Side-chain swaps in a minibinder for a Chitinophaga sigma factor

The starting design was a 65-residue, three-helix minibinder modelled against a sigma-70 family RNA polymerase sigma factor from Chitinophaga. All structures here were predicted, and every binding outcome was computed from them rather than measured.

Target: MFYKKMEAATFETIYRQKYEVFCIAAYAILGNREDAKDIVINLFADIWEKREYYRIDDIERYMWTSVKNRCFNHLTKKAFQEVRQLDYQLTLRDYVLPEVYSREVKEMLTHAVNEMPPQRLQVFTSIYLDDKKYQETANNMGISINSVKTHMKLALKHLRVRLLENF

Starting binder: MVSFSEDDAIFELLLALVIKTDEDSDDDDIEKLVDLAKEYKKELKKIDDPSPEEILNLKFKIAFN

The predicted pose of the binder on its target:
């Protein structure tokens, strides 16, 4: 798409369709809502500013790669700054990223998982936590494999909806 | 009642799985992504104290597959 100069209407359409999805992806990686928004807003601003100078065949793939790289750089920079604040008693090699940001996201999704109807929670637990196969789960629960597939799809959709609502 | 323990890579990979699956994902796509996440779960369990970079790489492989 950057192969040609991007029109303002095309950029606005991409922004409206993808802003929330990219924010959720960044939030899932960073565990911090405001940092996620900053990453994505700055990405869109950079794309718009440089729209006449870039040639990109697949803008969406480019944006996913950029979100990944920006999130990684953000975590690396944050870890380096925190080592500096802990002063002489730690080295960078001994630094462990704080789990505080993951804890907030973990608590939210834990609540969302436990909100599921009992049969759906049982399917999710069997497949993802207990590493059972879909057919094995169907057999153990006395339901069809199509029911297992539907429960798993709806479980993941429920969790995605909860991430969106808290963003 | 399900509880994710702290430092549980299972939770981090679930998060990446939830991000990758959308309303357009069909049942076959979802099952493949679930199997991939379970595979990476096993890889993380083999690593004593995985680095932040190792965890982030696996999350990215799911989220951007």

Binder helix 1 laid Phe11, Leu14, Leu15, Val18 and Ile19 along a largely hydrophobic surface. Helix 2 met target Asp131, Lys149 and Lys153, and helix 3 reached target Ile29, Trp64 and Lys68. Below, residues belong to the binder unless marked as the target's, and "the reference" means the best design so far.

1. Leu14Ala and Ile30Val shortened residues touching target Phe124, Tyr128 and Leu159, and target Lys153, respectively. Following these swaps, predicted binding was far weaker. No reliable pose emerged; alanine may have left a hydrophobic gap.

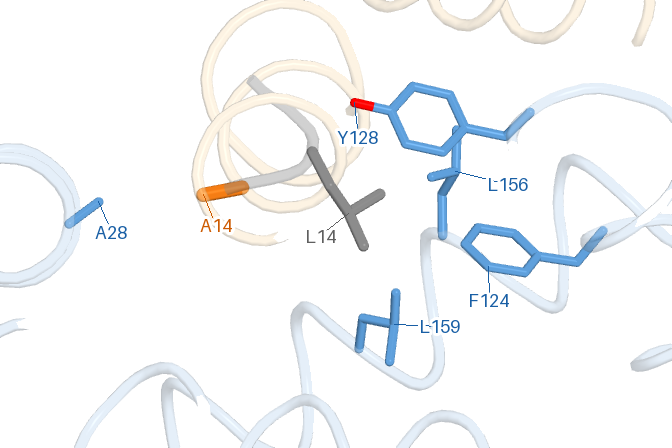
Leu14Ala overlaid on the earlier pose, with the old side chain gray, the new one orange, and target residues including Phe124, Tyr128 and Leu159 blue. Here and below, any dashes link polar atoms that lie close in one sampled model; only those that persist from model to model count as bonds in the text.

2. Leu14Met changed the same leucine, while Val18His replaced a contact with target Leu159 and Arg160. Due to this pair, the modelled interaction was severely undermined. The binder could not be placed with confidence, perhaps because polar histidine suited that greasy surface poorly.

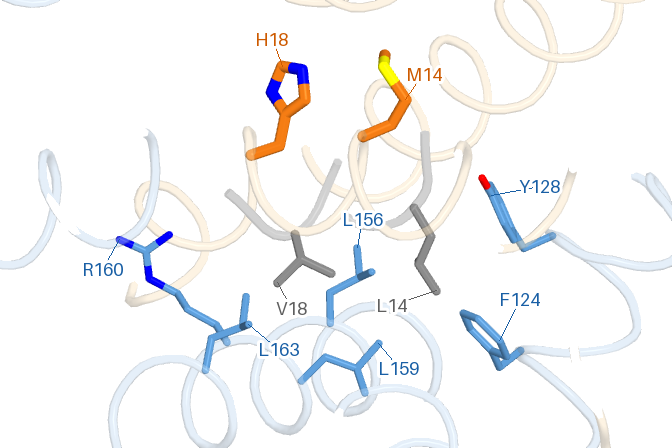
Leu14Met and Val18His overlaid on the earlier pose, near target Tyr128, Leu159 and Arg160.

3. Ser25Asp and Ile30Val changed residues that respectively grazed and rested on target Lys153. With both present, the binder's grip was predicted to hold about level. Both contacts persisted, suggesting that valine was large enough here.

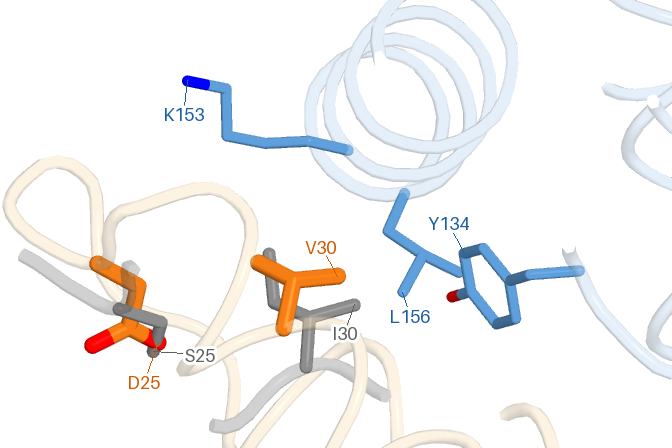
Ile30Val and Ser25Asp near target Lys153 and Leu156.

4. Glu12Leu replaced a hydrogen-bond partner of target Ser102, and Asp22Arg a residue skimming target Arg160. Following the swaps, computed binding was weaker. Leu12 found no lasting partner and Arg22 stayed peripheral, so the lost polar contact may have mattered.

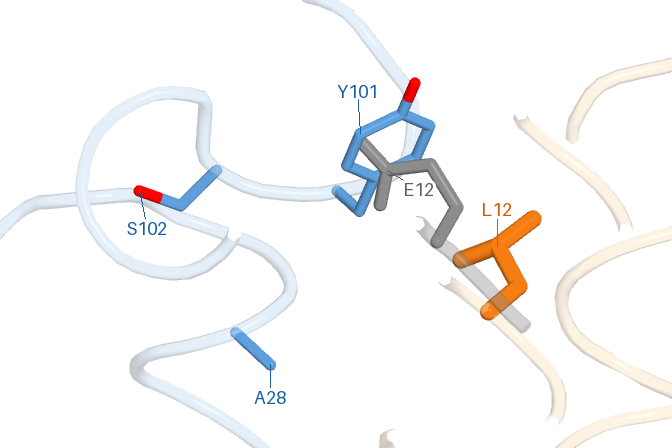
Glu12Leu near target Tyr101 and Ser102.

5. Leu13Trp enlarged a residue brushing target Tyr128. Lys41Tyr removed a lysine that hydrogen-bonded to that tyrosine's backbone and paired with target Asp131. Due to these swaps, the predicted interaction was undermined. Trp13 remained marginal and Tyr41 disengaged; new salt bridges from Lys38 and Lys42 to target Asp131 apparently could not compensate.

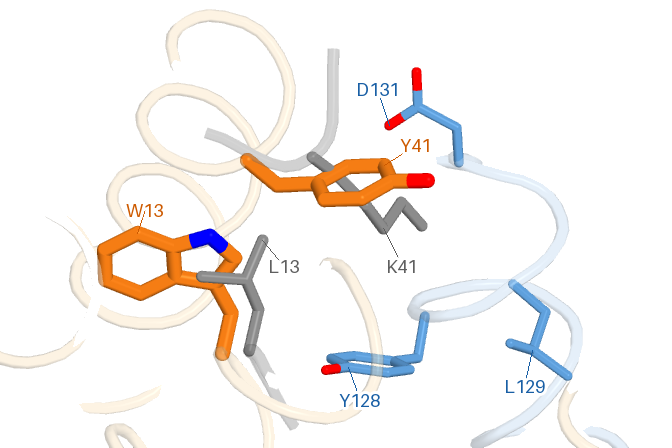
Lys41Tyr and Leu13Trp near target Tyr128 and Asp131.

6. Ile30Val, beside target Lys153, came with Ala63Leu, at a position lacking steady contact. With both present, the hold was predicted to tighten, and this became the reference. Val30 kept its contact, Leu63 reached target Trp64, and Glu23 and Ser25 gained backbone hydrogen bonds with target Lys157. Covering the tryptophan plausibly helped, although Ala63Leu was never tried alone.

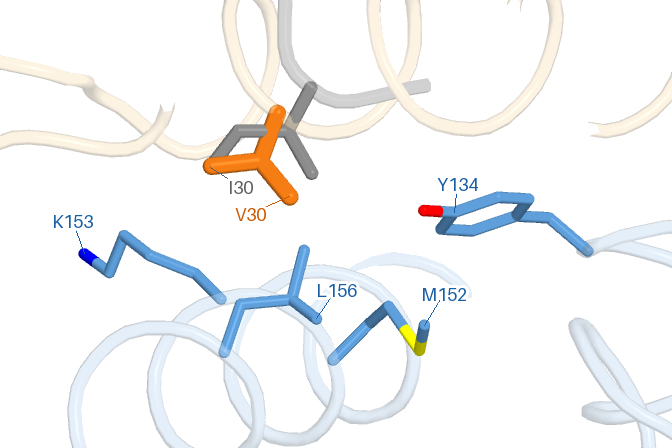
Ile30Val near target Met152 and Lys153.

7. Glu12Arg changed a residue now just grazing target Ala28 and Ser102, and Phe60Pro removed a ring lying against target Ile29 and Lys68. Following these swaps, modelled binding was far weaker. Arg12 hydrogen-bonded to target Tyr101, but Pro60 lost contact. Proline probably disturbed helix 3 as well.

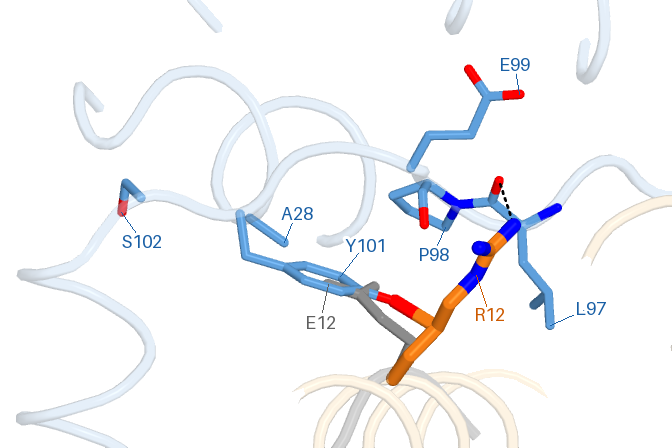
Glu12Arg near target Tyr101 and Ser102.

8. Glu23Asp shortened a loop residue with a backbone hydrogen bond to target Lys157, and Phe64Glu replaced a ring touching target Trp64 and Thr65. Due to the pair, the computed interaction was reinforced, and both joined the reference. Asp23 kept its bond, while Glu64 hydrogen-bonded to target Thr65 and made a backbone hydrogen bond with target Arg61. That polar edge may suit glutamate, though the swaps were not separated.

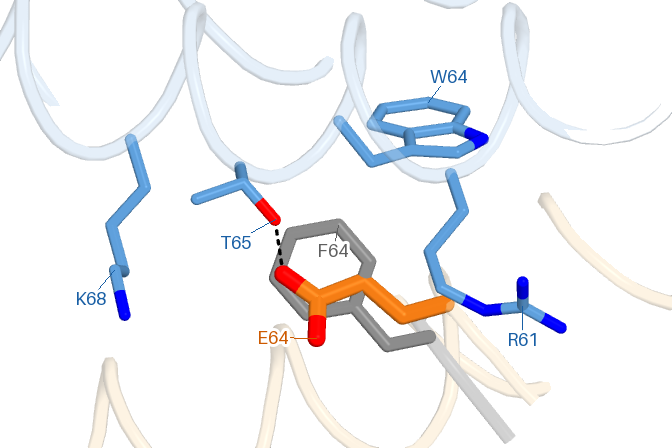
Phe64Glu near target Arg61, Trp64 and Thr65.

9. Thr21Ser trimmed a residue contacting target Leu156, Lys157 and Arg160, while Lys38Leu removed hydrogen bonds to the backbone of target Ile127 and Lys132. With both present, the predicted grip held roughly steady, and the reference stayed. Ser21 retained only target Leu156, and Leu38 met target Tyr128, perhaps offsetting the lost bonds.

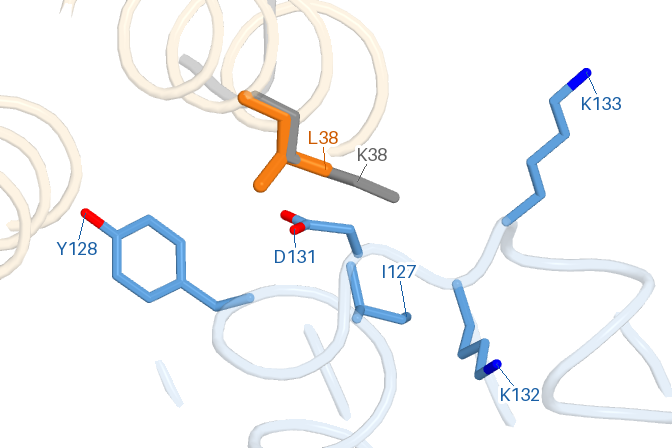
Lys38Leu near target Ile127, Tyr128 and Lys132.

10. Asp26Lys reversed a charge at the fringe of target Lys153, and Phe60Asp replaced the ring among target Ile29, Trp64, Val67 and Lys68. Following these swaps, predicted binding was weaker. Lys26 had no stable partner, and Asp60 kept only target Lys68. Their salt bridge probably could not replace broad nonpolar contact.

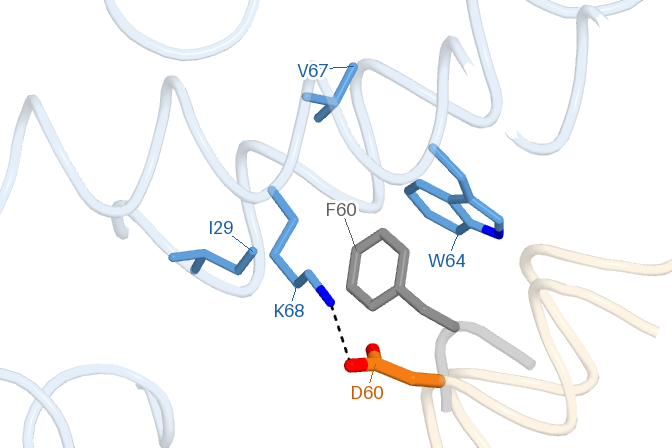
Phe60Asp near target Ile29, Trp64 and Lys68.

11. Leu15Ile altered a contact with target Val105 and Leu163, and Val18Ile one with target Leu159 and Arg160. The modelled interaction was essentially undisturbed by them. Both isoleucines reached target Leu109, suggesting that this surface accepted similar aliphatic shapes.

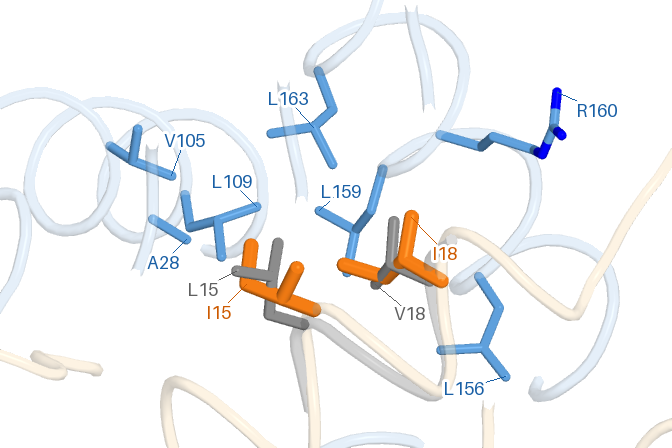
Leu15Ile and Val18Ile near target Leu109, Leu159 and Leu163.

12. Phe11Asp removed a ring from target Val105, Lys106 and Leu109, and Phe60Leu another from the patch around target Trp64. With both present, the hold was predicted to loosen greatly. The binder shifted, Asp11 hydrogen-bonded to target Tyr128, and Leu60 lost target Ile29 and Val67. A carboxylate was probably ill suited to Phe11's hydrophobic seat, though either swap could have contributed.

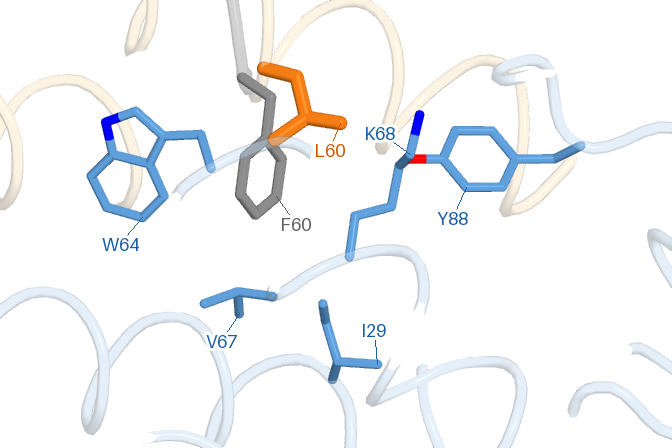
Phe60Leu near target Ile29, Trp64 and Lys68.

13. Asp27Glu lengthened a residue bonded to target Thr150 and Lys153, while Glu31Val removed an acid touching target Tyr134 and paired with target Lys149. Following the swaps, computed binding was about as strong as before. Both residues stayed in contact without those polar bonds, which suggests the bonds were dispensable.

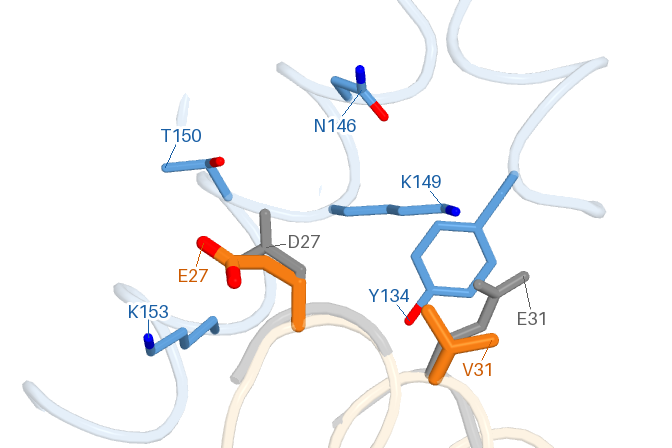
Asp27Glu and Glu31Val near target Tyr134, Lys149 and Lys153.

14. Phe60Leu returned with Leu63Val, shrinking two neighbours of target Trp64. Due to this pair, the predicted interaction was badly undermined. Val63 still touched the tryptophan, but Leu60 kept only target Lys68. The smaller side chains likely left the patch underfilled.

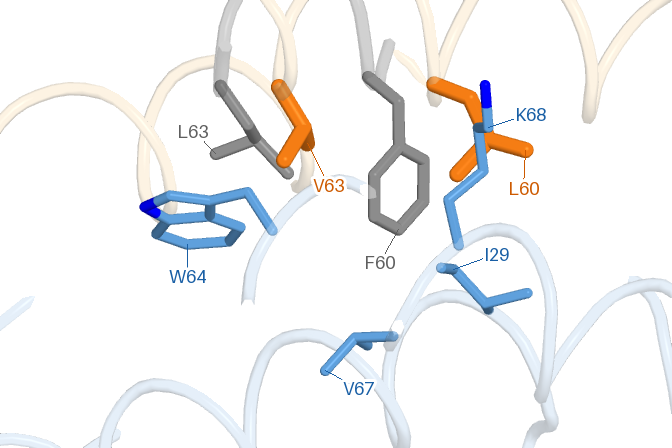
Phe60Leu and Leu63Val near target Trp64 and Lys68.

15. Leu13Val changed the light contact with target Tyr128, and Glu31Arg reversed the charge paired with target Lys149. With both present, the modelled hold loosened. Val13 settled against the tyrosine, while Arg31 sat near the lysine. Since neutral Val31 had been tolerated, repulsion is a reasonable explanation.

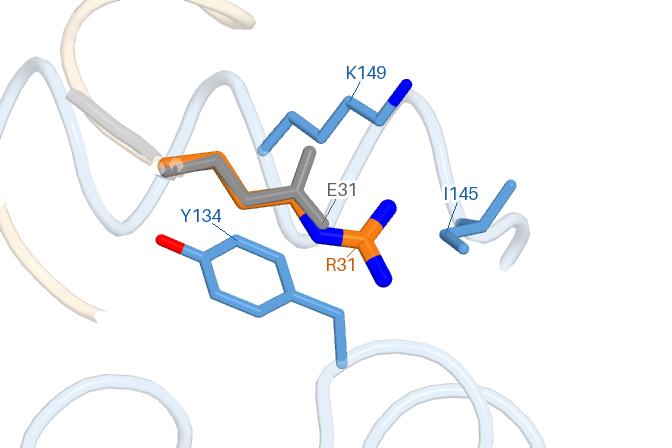
Glu31Arg near target Tyr134 and Lys149.

16. Ile19Leu reshaped a contact with target Val21, Ala25 and Trp64, and Asp27Glu again lengthened the partner of target Lys153. Following these swaps, predicted binding was about unchanged. Leu19 lay against target Val21, Ile24 and Ala25, and Glu27 kept the salt bridge, so similar chemistry apparently sufficed.

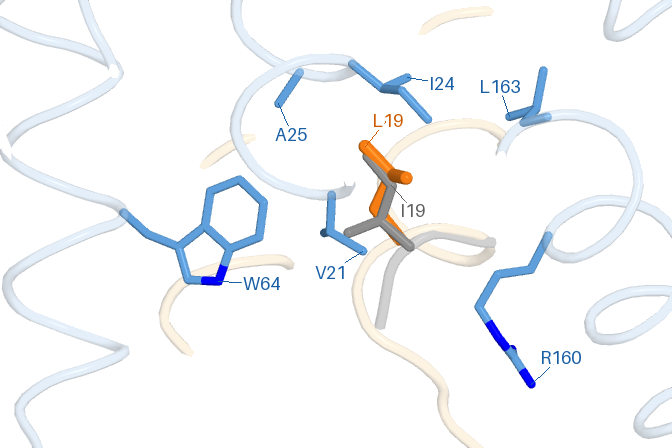
Ile19Leu near target Val21, Ile24 and Ala25.

17. Leu13Lys put a charge where leucine brushed target Tyr128, and Lys45Glu reversed a salt-bridge partner of target Asp131. Due to the pair, the computed interaction was severely undermined. No dependable pose remained, so repulsion between Glu45 and target Asp131 is only a possibility.

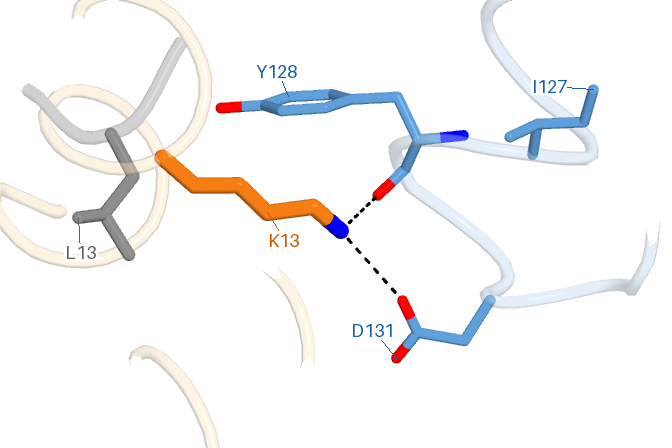
Leu13Lys near target Tyr128 and Asp131.

18. Leu13Phe added a ring near target Tyr128, and Ile19Phe another where isoleucine met target Val21, Ala25 and Trp64. With both present, the hold was predicted to loosen sharply. Phe13 stayed marginal, while Phe19 left its site and merely grazed target Leu163. The ring was probably too bulky for a space that accepted leucine.

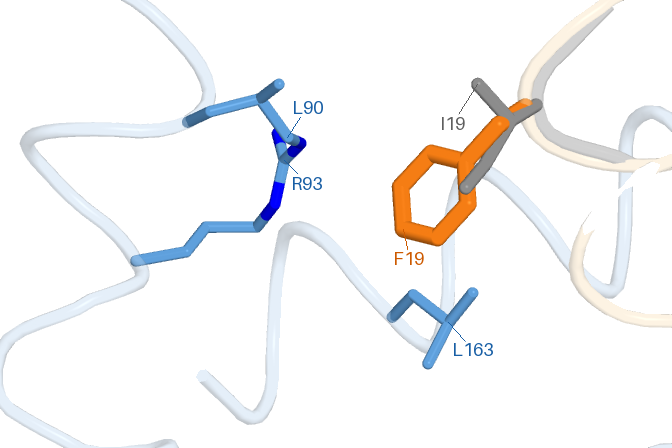
Ile19Phe near target Leu90, Arg93 and Leu163, with the old binder overlaid on the new pose.

19. Val30Thr added a hydroxyl against target Met152 and Lys153, and Ile55Thr changed a residue scarcely reaching target Tyr101. Following these swaps, modelled binding was far weaker. Thr30 lost the methionine, Thr55 had no steady contact, and loop hydrogen bonds to target Lys157 disappeared. These changes hardly explain so large a drop; the binder's own core may have suffered.

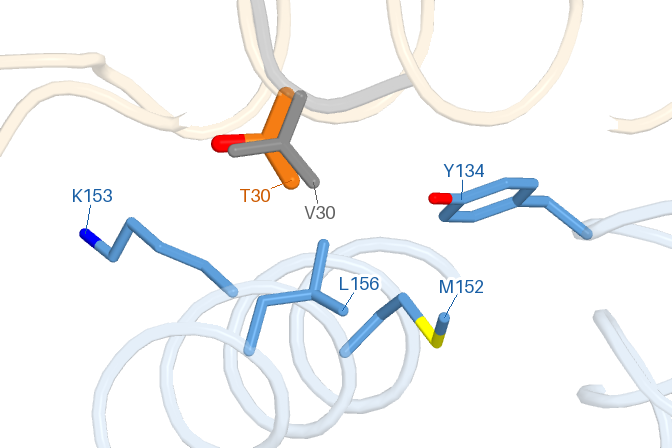
Val30Thr near target Met152 and Lys153.

The best design came from trial 8 and carried Glu23Asp, Ile30Val, Ala63Leu and Phe64Glu. Its interface was confidently modelled, and its predicted binding was far better than the starting design's.

Final binder: MVSFSEDDAIFELLLALVIKTDDDSDDDDVEKLVDLAKEYKKELKKIDDPSPEEILNLKFKILEN

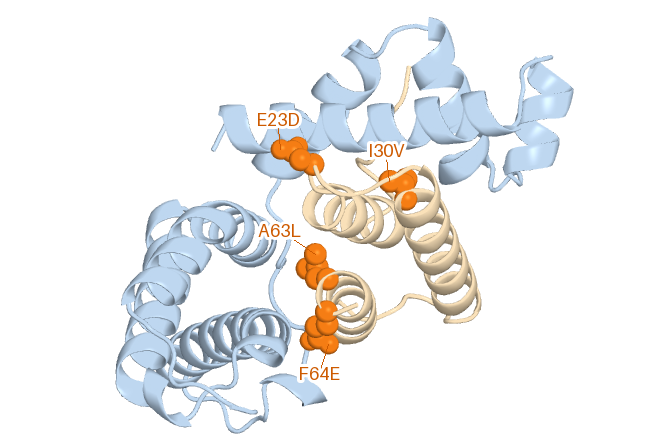
The final complex, with the target pale blue, the binder pale orange, and Glu23Asp, Ile30Val, Ala63Leu and Phe64Glu as orange spheres.

Because swaps came in pairs, the preferences of single positions remain inferences. The predictions favored a hydrophobic helix 1, with Phe11, Leu14 and aliphatic residues at 15, 18 and 19. On helix 3 they favored Phe60 and Leu63 around target Trp64, with Glu64 at the polar edge. On helix 2 they favored valine or isoleucine at 30 and lysines at 41 and 45 facing target Asp131, while 27 and 38 were more forgiving. They argued against an acid at 11, histidine at 18, a ring at 19, a positive charge at 31, and giving up the aromatic ring at 60.